# A minibinder against a Lar family restriction alleviation protein

The surface this binder covers has two parts: an extended strand at the target's C-terminal end, and a neighbouring patch of helices and loops with charged and hydrophobic side chains. The target is a bacterial restriction alleviation protein of the Lar family, or possibly one domain of it.

Target sequence: MTSTAQYELMYCPFCRCPAEMKAAHGLFGATCTDLTCPGYQMTLTFASPADAAAAWNRRGESVHSDDIAVDRFSAAMKAKLARKRAEGRGGWNDPASCHISTLARYLVEHVGKGDPVDVANFAMMLHQRGADNGVLPAALHVYMEPITFKEI

Starting binder, 93 residues: GEPRRLTVTRRQLRQLFEQLREEPGKPLVIPVTDADTGEEEEAAVRIAEAKPASPETLLVTLEITFPSGETILAAAIVPAELSRPVDERSHFN

Co-folded model of the target and the binder:
């Protein structure tokens, strides 16, 4: 008994609905199951289901679990920035309004708060602003500076 | 005879302000370092008073209770920004 090569169809790259294999006139094509999706209108051009599935599943680079984690974290970062914009905060990317050293100080101070999304957003801002490798160490040095209180 | 000089970090002082906001009067047990000897001792510390010294600074008085039961007051002028929640000072988008 000979088994046929199996294929699997990834969900639609446009809308993430399930896909199905269609066949007609000796040709095959994978399409989206959502009638309103551009992926529904894919034509049948392949000589085998395996070839159709391979073409449908070609999504550029393979998705690594690290990439999935980065995408999830990026979504959390964006949500936090949007909340801050709704509160009226902004201006981090304007050098006249916000110095790179201020962003570094905020990063270090937010480490103590413990929200990794805040820390990541400040790290993103430093990266976008072109901060050199000395900026964060300098901010950390100031943060760890002792404050002397005199007995009265 | 000389008045003691005691240190905490900016991080610790920020924690003391958070404690003041959340549970006024309740001290935090934190390490306090003698600036002259370098000796460190866990002490119960609270902010007894914080008042403006300038538009950008506060005069802060700490009450420090050592394990011996001794209690002292110690003061410093510190940046006023340390008294505000860290999220209120953020300018990010």
């Amino acid at each position: 008994m000979t088994s046929t090569a199996q294929y699997e169809l990834m969900y639609c790259p446009f809308c993430r609905c399930p896909a199905e294999m269609k066949a007609a006139h000796g040709l095959f094509g994978a399409t989206c199951t959502d009638l309103t999706c551009p992926g529904y209108q894919m034509t049948l051009t392949f000589a085998s289901p395996a070839d159709a599935a391979a073409a449908w599943n070609r999504r550029g680079e393979s998705v690594h679990s690290d990439d999935i984690a980065v995408d999830r974290f990026s979504a959390a970062m964006k949500a936090k920035l949007a909340r801050k914009r709704a509160e009226g905060r902004g201006g981090w990317n304007d050098p006249a309004s916000c110095h790179i050293s201020t962003l570094a100080r905020y990063l270090v101070e937010h480490v103590g708060k413990g929200d990794p999304v805040d820390v990541a957003n400040f790290a993103m801002m430093l990266h976008q602003r072109g901060a050199d490798n000395g900026v964060l160490p300098a901010a950390l040095h100031v943060y760890m500076e002792p404050i002397t209180f005199k007995e009265i | 005879g000389e008045p003691r000089r005691l240190t905490v970090t900016r991080r610790q002082l920020r924690q003391l302000f958070e404690q003041l906001r959340e549970e006024p009067g309740k001290p935090l047990v934190i390490p306090v370092t003698d600036a002259d000897t370098g000796e460190e001792e866990e002490a119960a510390v609270r902010i007894a008073e914080a008042k403006p010294a300038s538009p950008e600074t506060l005069l802060v008085t700490l009450e420090i209770t050592f394990p011996s039961g001794e209690t002292i007051l110690a003061a410093a002028i510190v940046p006023a920004e340390l008294s505000r929640p860290v999220d209120e000072r953020s300018h990010f988008n």

All structures and binding effects here are computed, not measured. Each candidate is built on the best design so far, the working design, and compared with it. Swaps always refer to the binder.

Candidate 1. A76L changes a strand residue lying against target Phe149, and F92Y a tail residue resting on target Leu81, Lys84, Phe122 and Met125. The variant is predicted to preserve affinity, so the starting design stays. Leu76 still meets Phe149, while Tyr92 adds hydrogen bonds to target Asp118 and Asn121. Burying a hydroxyl costs it its water, which may offset those bonds.

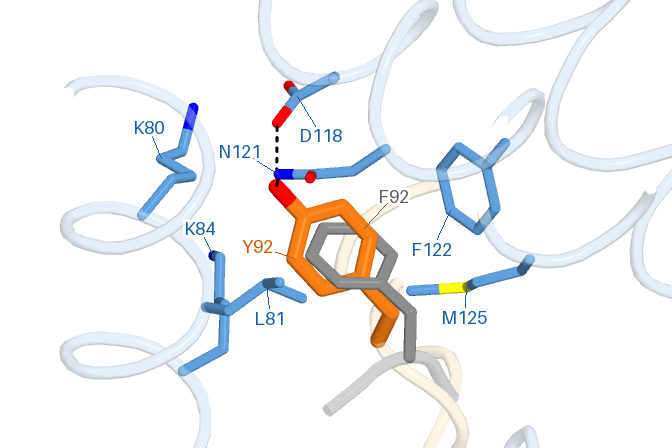
F92Y near target Asp118, Asn121 and Phe122, with the old side chain gray, the new one orange and target residues blue. Each close-up shows one of several predicted models, with close polar atoms joined by dashes; the text follows the consensus of the predictions, so the two can differ.

Candidate 2. R11F, V86E and E88L replace a helix residue on target Tyr143, a loop residue on target Glu109 and Lys113, and another that grazes target Arg89. Predicted binding holds steady, and the swaps are dropped. Phe11 keeps Tyr143 and adds a backbone hydrogen bond, but Glu86 and Leu88 make no lasting contact. Gains and losses may cancel.

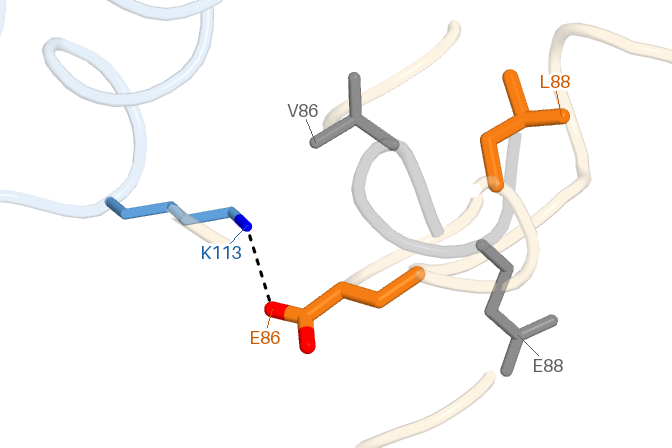
V86E and E88L near target Lys113, with the old binder laid onto the new pose.

Candidate 3. T57S alters a strand residue away from the interface, and H91R a tail residue that packs against and hydrogen-bonds to target Tyr106. The computed result is parity with the working design, which stays. Arg91 bonds instead to the backbone of target Gly90 and Ser97, and binder Phe92 loses much of its packing. The tail seems to have comparable alternative arrangements.

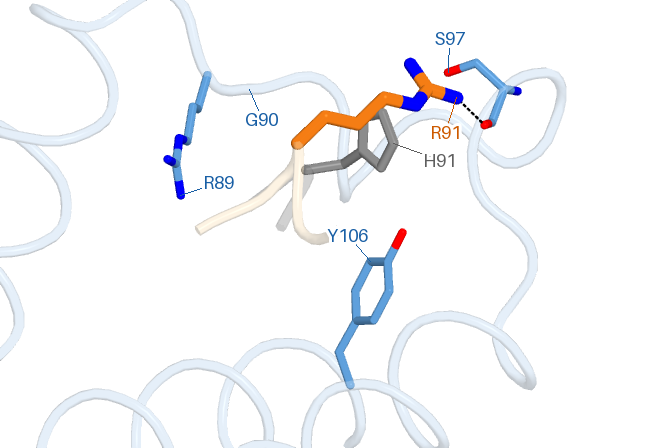
H91R among target Arg89, Gly90, Ser97 and Tyr106.

Candidate 4. E81Y, R89D and N93H all fall in the binder's C-terminal loop and tail. Binder Glu81 pairs with target Arg105 but sits near target Glu109, and binder Arg89 does the reverse. Binder Asn93 touches target Arg85 and Gly90. The modelled hold on the target is stronger, and this becomes the working design. Tyr81 packs on Arg105, and Asp89 takes over the salt bridge to it. His93 enters a pocket formed by target Lys80, Leu81, Lys84, Phe122 and Met125, hydrogen-bonding to Asp118 and Asn121 there. A polar ring plausibly suits this mixed pocket, though no single swap can take the credit.

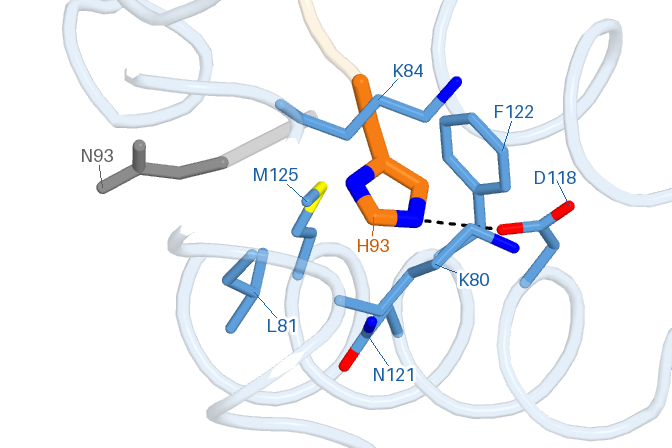
N93H near target Asp118, Asn121, Phe122 and Met125, with the old binder laid onto the new pose.

Candidate 5. Y81E, D89E and H93N replace the two binder residues facing target Arg105 and the histidine in the pocket. The model suggests that this impairs recognition, and the swaps are discarded. Both glutamates pair with Arg105, but both lie near target Glu109. Asn93 retains only packing on target Phe122 and Met125. Crowded negative charge and a poorly filled pocket could each contribute.

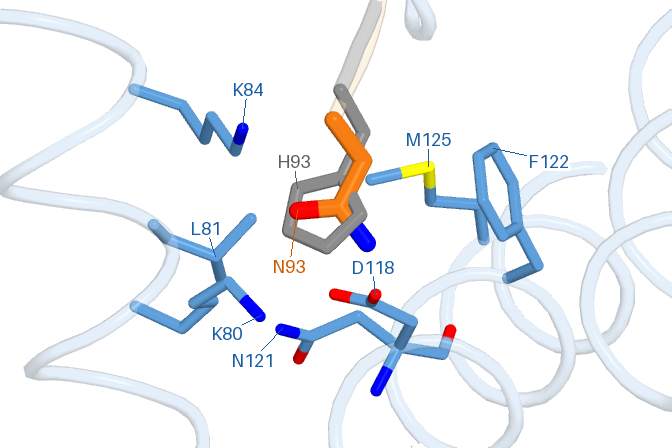
H93N near target Asp118, Asn121, Phe122 and Met125.

Candidate 6. V8F enlarges a first-strand residue that pairs its backbone with target Ile147 and packs on target Phe149. No change in affinity is expected, so valine stays. Phe8 keeps both interactions, which suggests room for a larger hydrophobic group but no reward for it.

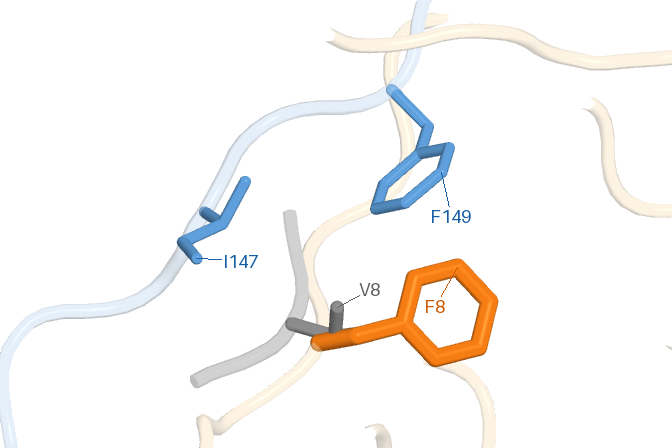
V8F beside target Ile147 and Phe149.

Candidate 7. L13G removes a helix side chain touching target Phe149. D87K reverses the charge of a loop residue that forms a salt bridge with target Lys113 and a backbone hydrogen bond to target Arg89. The pair is predicted to lower affinity and is set aside. Gly13 loses contact, and Lys87 only brushes Lys113. Either the lost hydrophobic cover or a positive charge among basic residues could be responsible.

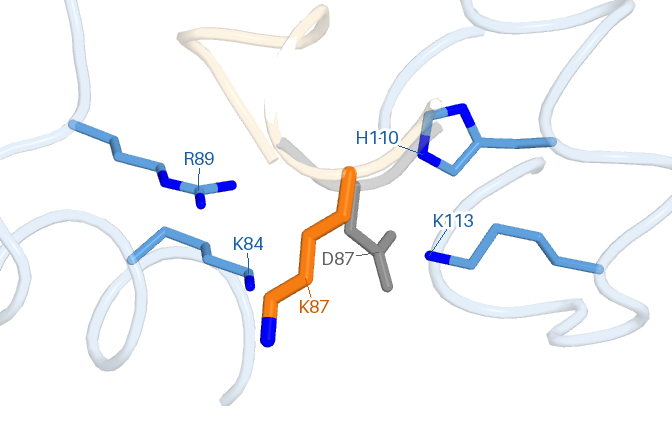
D87K among target Lys84, Arg89, His110 and Lys113.

Candidate 8. S90L replaces a small tail residue that lies against target Tyr106 and bonds through its backbone to target Arg89. Predicted binding worsens, so serine is kept. Leu90 reaches target Phe122 but gives up both earlier contacts. Its bulk probably shifts the tail out of a close fit.

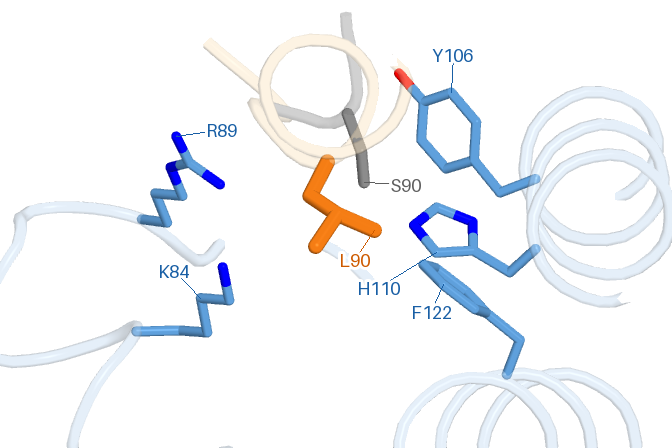
S90L among target Arg89, Tyr106 and Phe122.

Candidate 9. V8L changes the binder valine that meets target Ile147 and Phe149. The computed result is level with the working design, and the swap is not adopted. Like phenylalanine, leucine preserves the backbone pairing and the packing, so valine apparently already does what is needed.

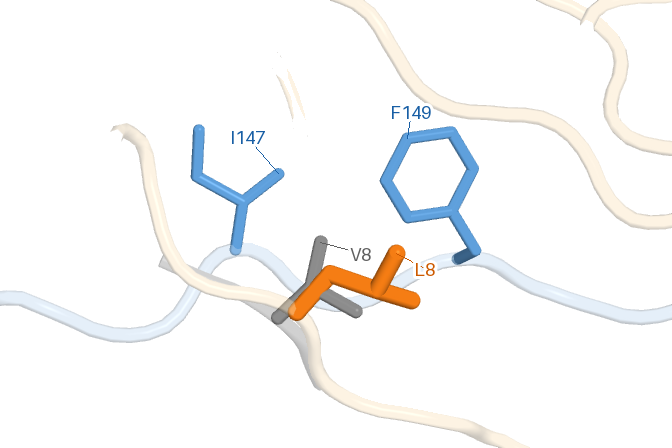
V8L beside target Ile147 and Phe149.

Candidate 10. R11L replaces the helix arginine lying against target Tyr143. The binder's hold is predicted to be weaker, and arginine stays. Leu11 still packs on Tyr143, so the contacts do not explain the loss. Charge alone is a doubtful answer, since uncharged Phe11 is tolerated in candidate 2, albeit with other swaps.

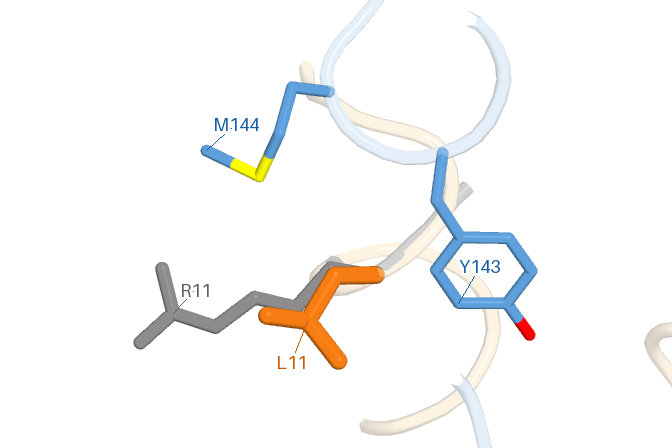
R11L beside target Tyr143 and Met144.

Candidate 11. V8I again changes the residue on target Ile147 and Phe149, A75L alters one whose backbone pairs with target Lys150, and E88D shortens one that skims target Arg89. Per the model, recognition probably suffers, and none is kept. Ile8 and Leu75 preserve the old contacts, Leu75 adds target Ile152, and Asp88 has no steady partner. Binder Glu70 now lies near target Glu151, a possible repulsion, but the cause is unclear.

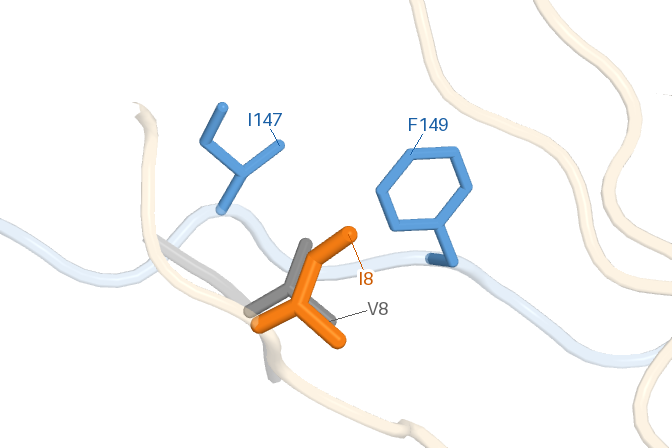
V8I beside target Ile147 and Phe149.

Candidate 12. R10K and R11P sit at the start of the binder's first helix, where Arg10 touches target Val142, Tyr143 and Ile147, and Arg11 touches Tyr143. Computed affinity is about the same, and the working design stands. Lys10 hydrogen-bonds to the backbone of target Val142 and Glu145, and Pro11 stays on Tyr143. Proline often fits a helix's first turn, which may explain the tolerance.

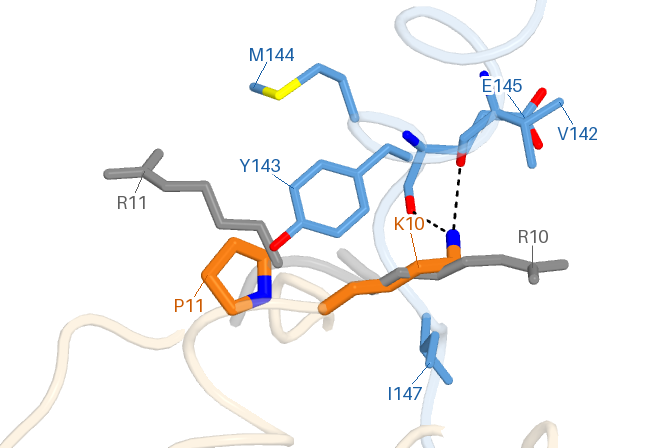
R10K and R11P along target Val142, Tyr143, Glu145 and Ile147.

Candidate 13. S83G trims a loop residue with no lasting target contact. The swap is predicted to enhance affinity and joins the working design. Gly83 makes no contact either, although binder Thr9 now touches target Glu145 and binder Arg10 gains a backbone bond with target Tyr143. Glycine may let the loop bend more comfortably, but local contacts offer no explanation.

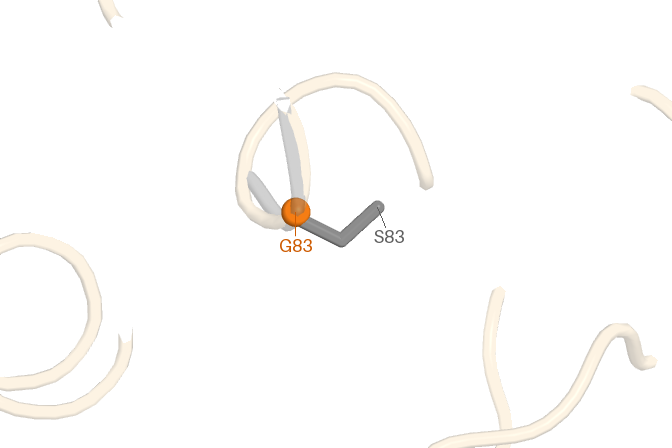
S83G, with no target residue close enough to be drawn.

Candidate 14. R4Y replaces a residue that holds target Glu151 by a salt bridge and backbone hydrogen bonds, and L6M one whose backbone pairs with target Phe149. Predicted binding improves, and both swaps are carried forward. The backbone bonds persist, Tyr4 trades the salt bridge for packing on Glu151, and binder Ala74 now touches target Lys150. Snugger packing along the strand may outweigh an exposed ion pair, though the two swaps cannot be separated.

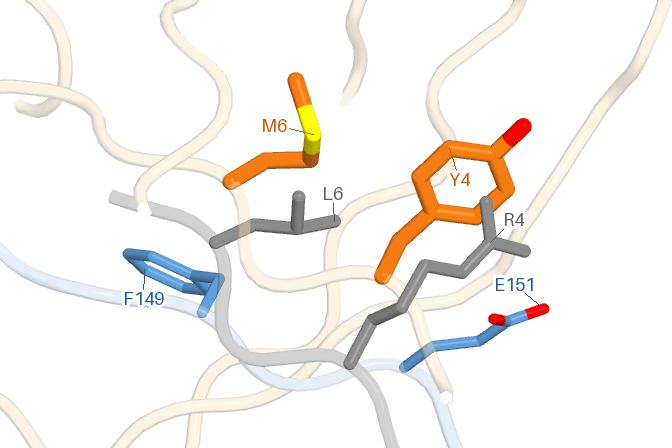
R4Y and L6M beside target Phe149 and Glu151.

Candidate 15. V8D and L62V change two strand residues packed on target Phe149, with Val8 also pairing with target Ile147. R10K changes the arginine on target Val142, Tyr143 and Ile147. The modelled result is a large loss relative to the working design, which is retained. Asp8 loses contact, Lys10 leaves Ile147, and binder Tyr4 releases target Glu151, while Val62 still reaches Phe149. Since Lys10 is tolerated in candidate 12, a charge at hydrophobic position 8 is the leading suspect, though it is not tested alone.

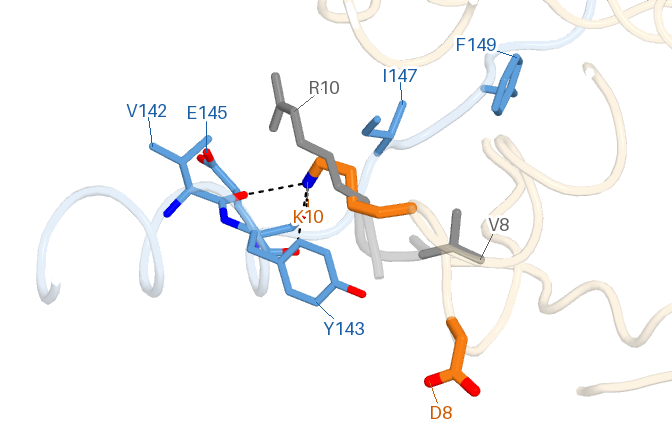
R10K and V8D near target Val142, Tyr143, Ile147 and Phe149.

The best design overall is candidate 14, which carries R4Y, L6M, E81Y, S83G, R89D and N93H. It is predicted to bind far better than the start, with a confidently modelled interface.

Final sequence: GEPYRMTVTRRQLRQLFEQLREEPGKPLVIPVTDADTGEEEEAAVRIAEAKPASPETLLVTLEITFPSGETILAAAIVPAYLGRPVDEDSHFH

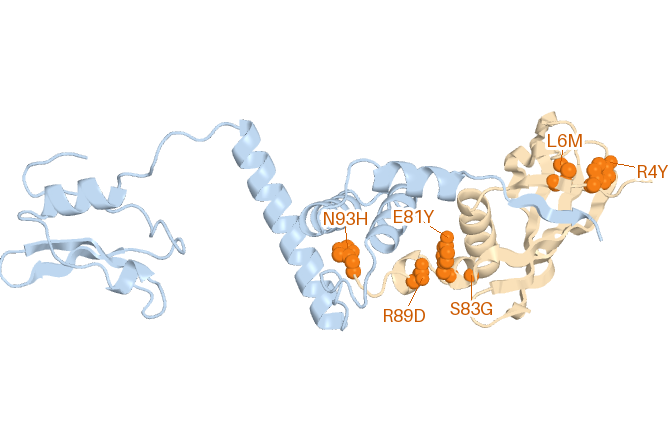
The final complex, with the target pale blue, the binder pale orange and side chains that differ from the start as orange spheres.

The predictions favor a binder that pairs its backbone with target Ile147 to Ile152, using positions 4, 6, 8, 73 and 75, and surrounds target Phe149 with hydrophobic side chains at 8, 13, 60, 62, 74 and 76. Valine, leucine or phenylalanine serves at 8, and Tyr4 with Met6 is the preferred pair. Binder Arg10 and Arg11 cover target Tyr143.

On the helical patch, the favored set is binder Tyr81 and Asp89 against target Arg105, with His93 beside target Asp118, Asn121, Phe122 and Met125. Glycine is preferred at binder position 83, aspartate at 87 and a small serine at 90. The predictions argue against leucine at 11 or 90. Less certainly, because these swaps come in groups, they also discourage a charge at 8, glycine at 13, lysine at 87 and a pair of glutamates near target Glu109.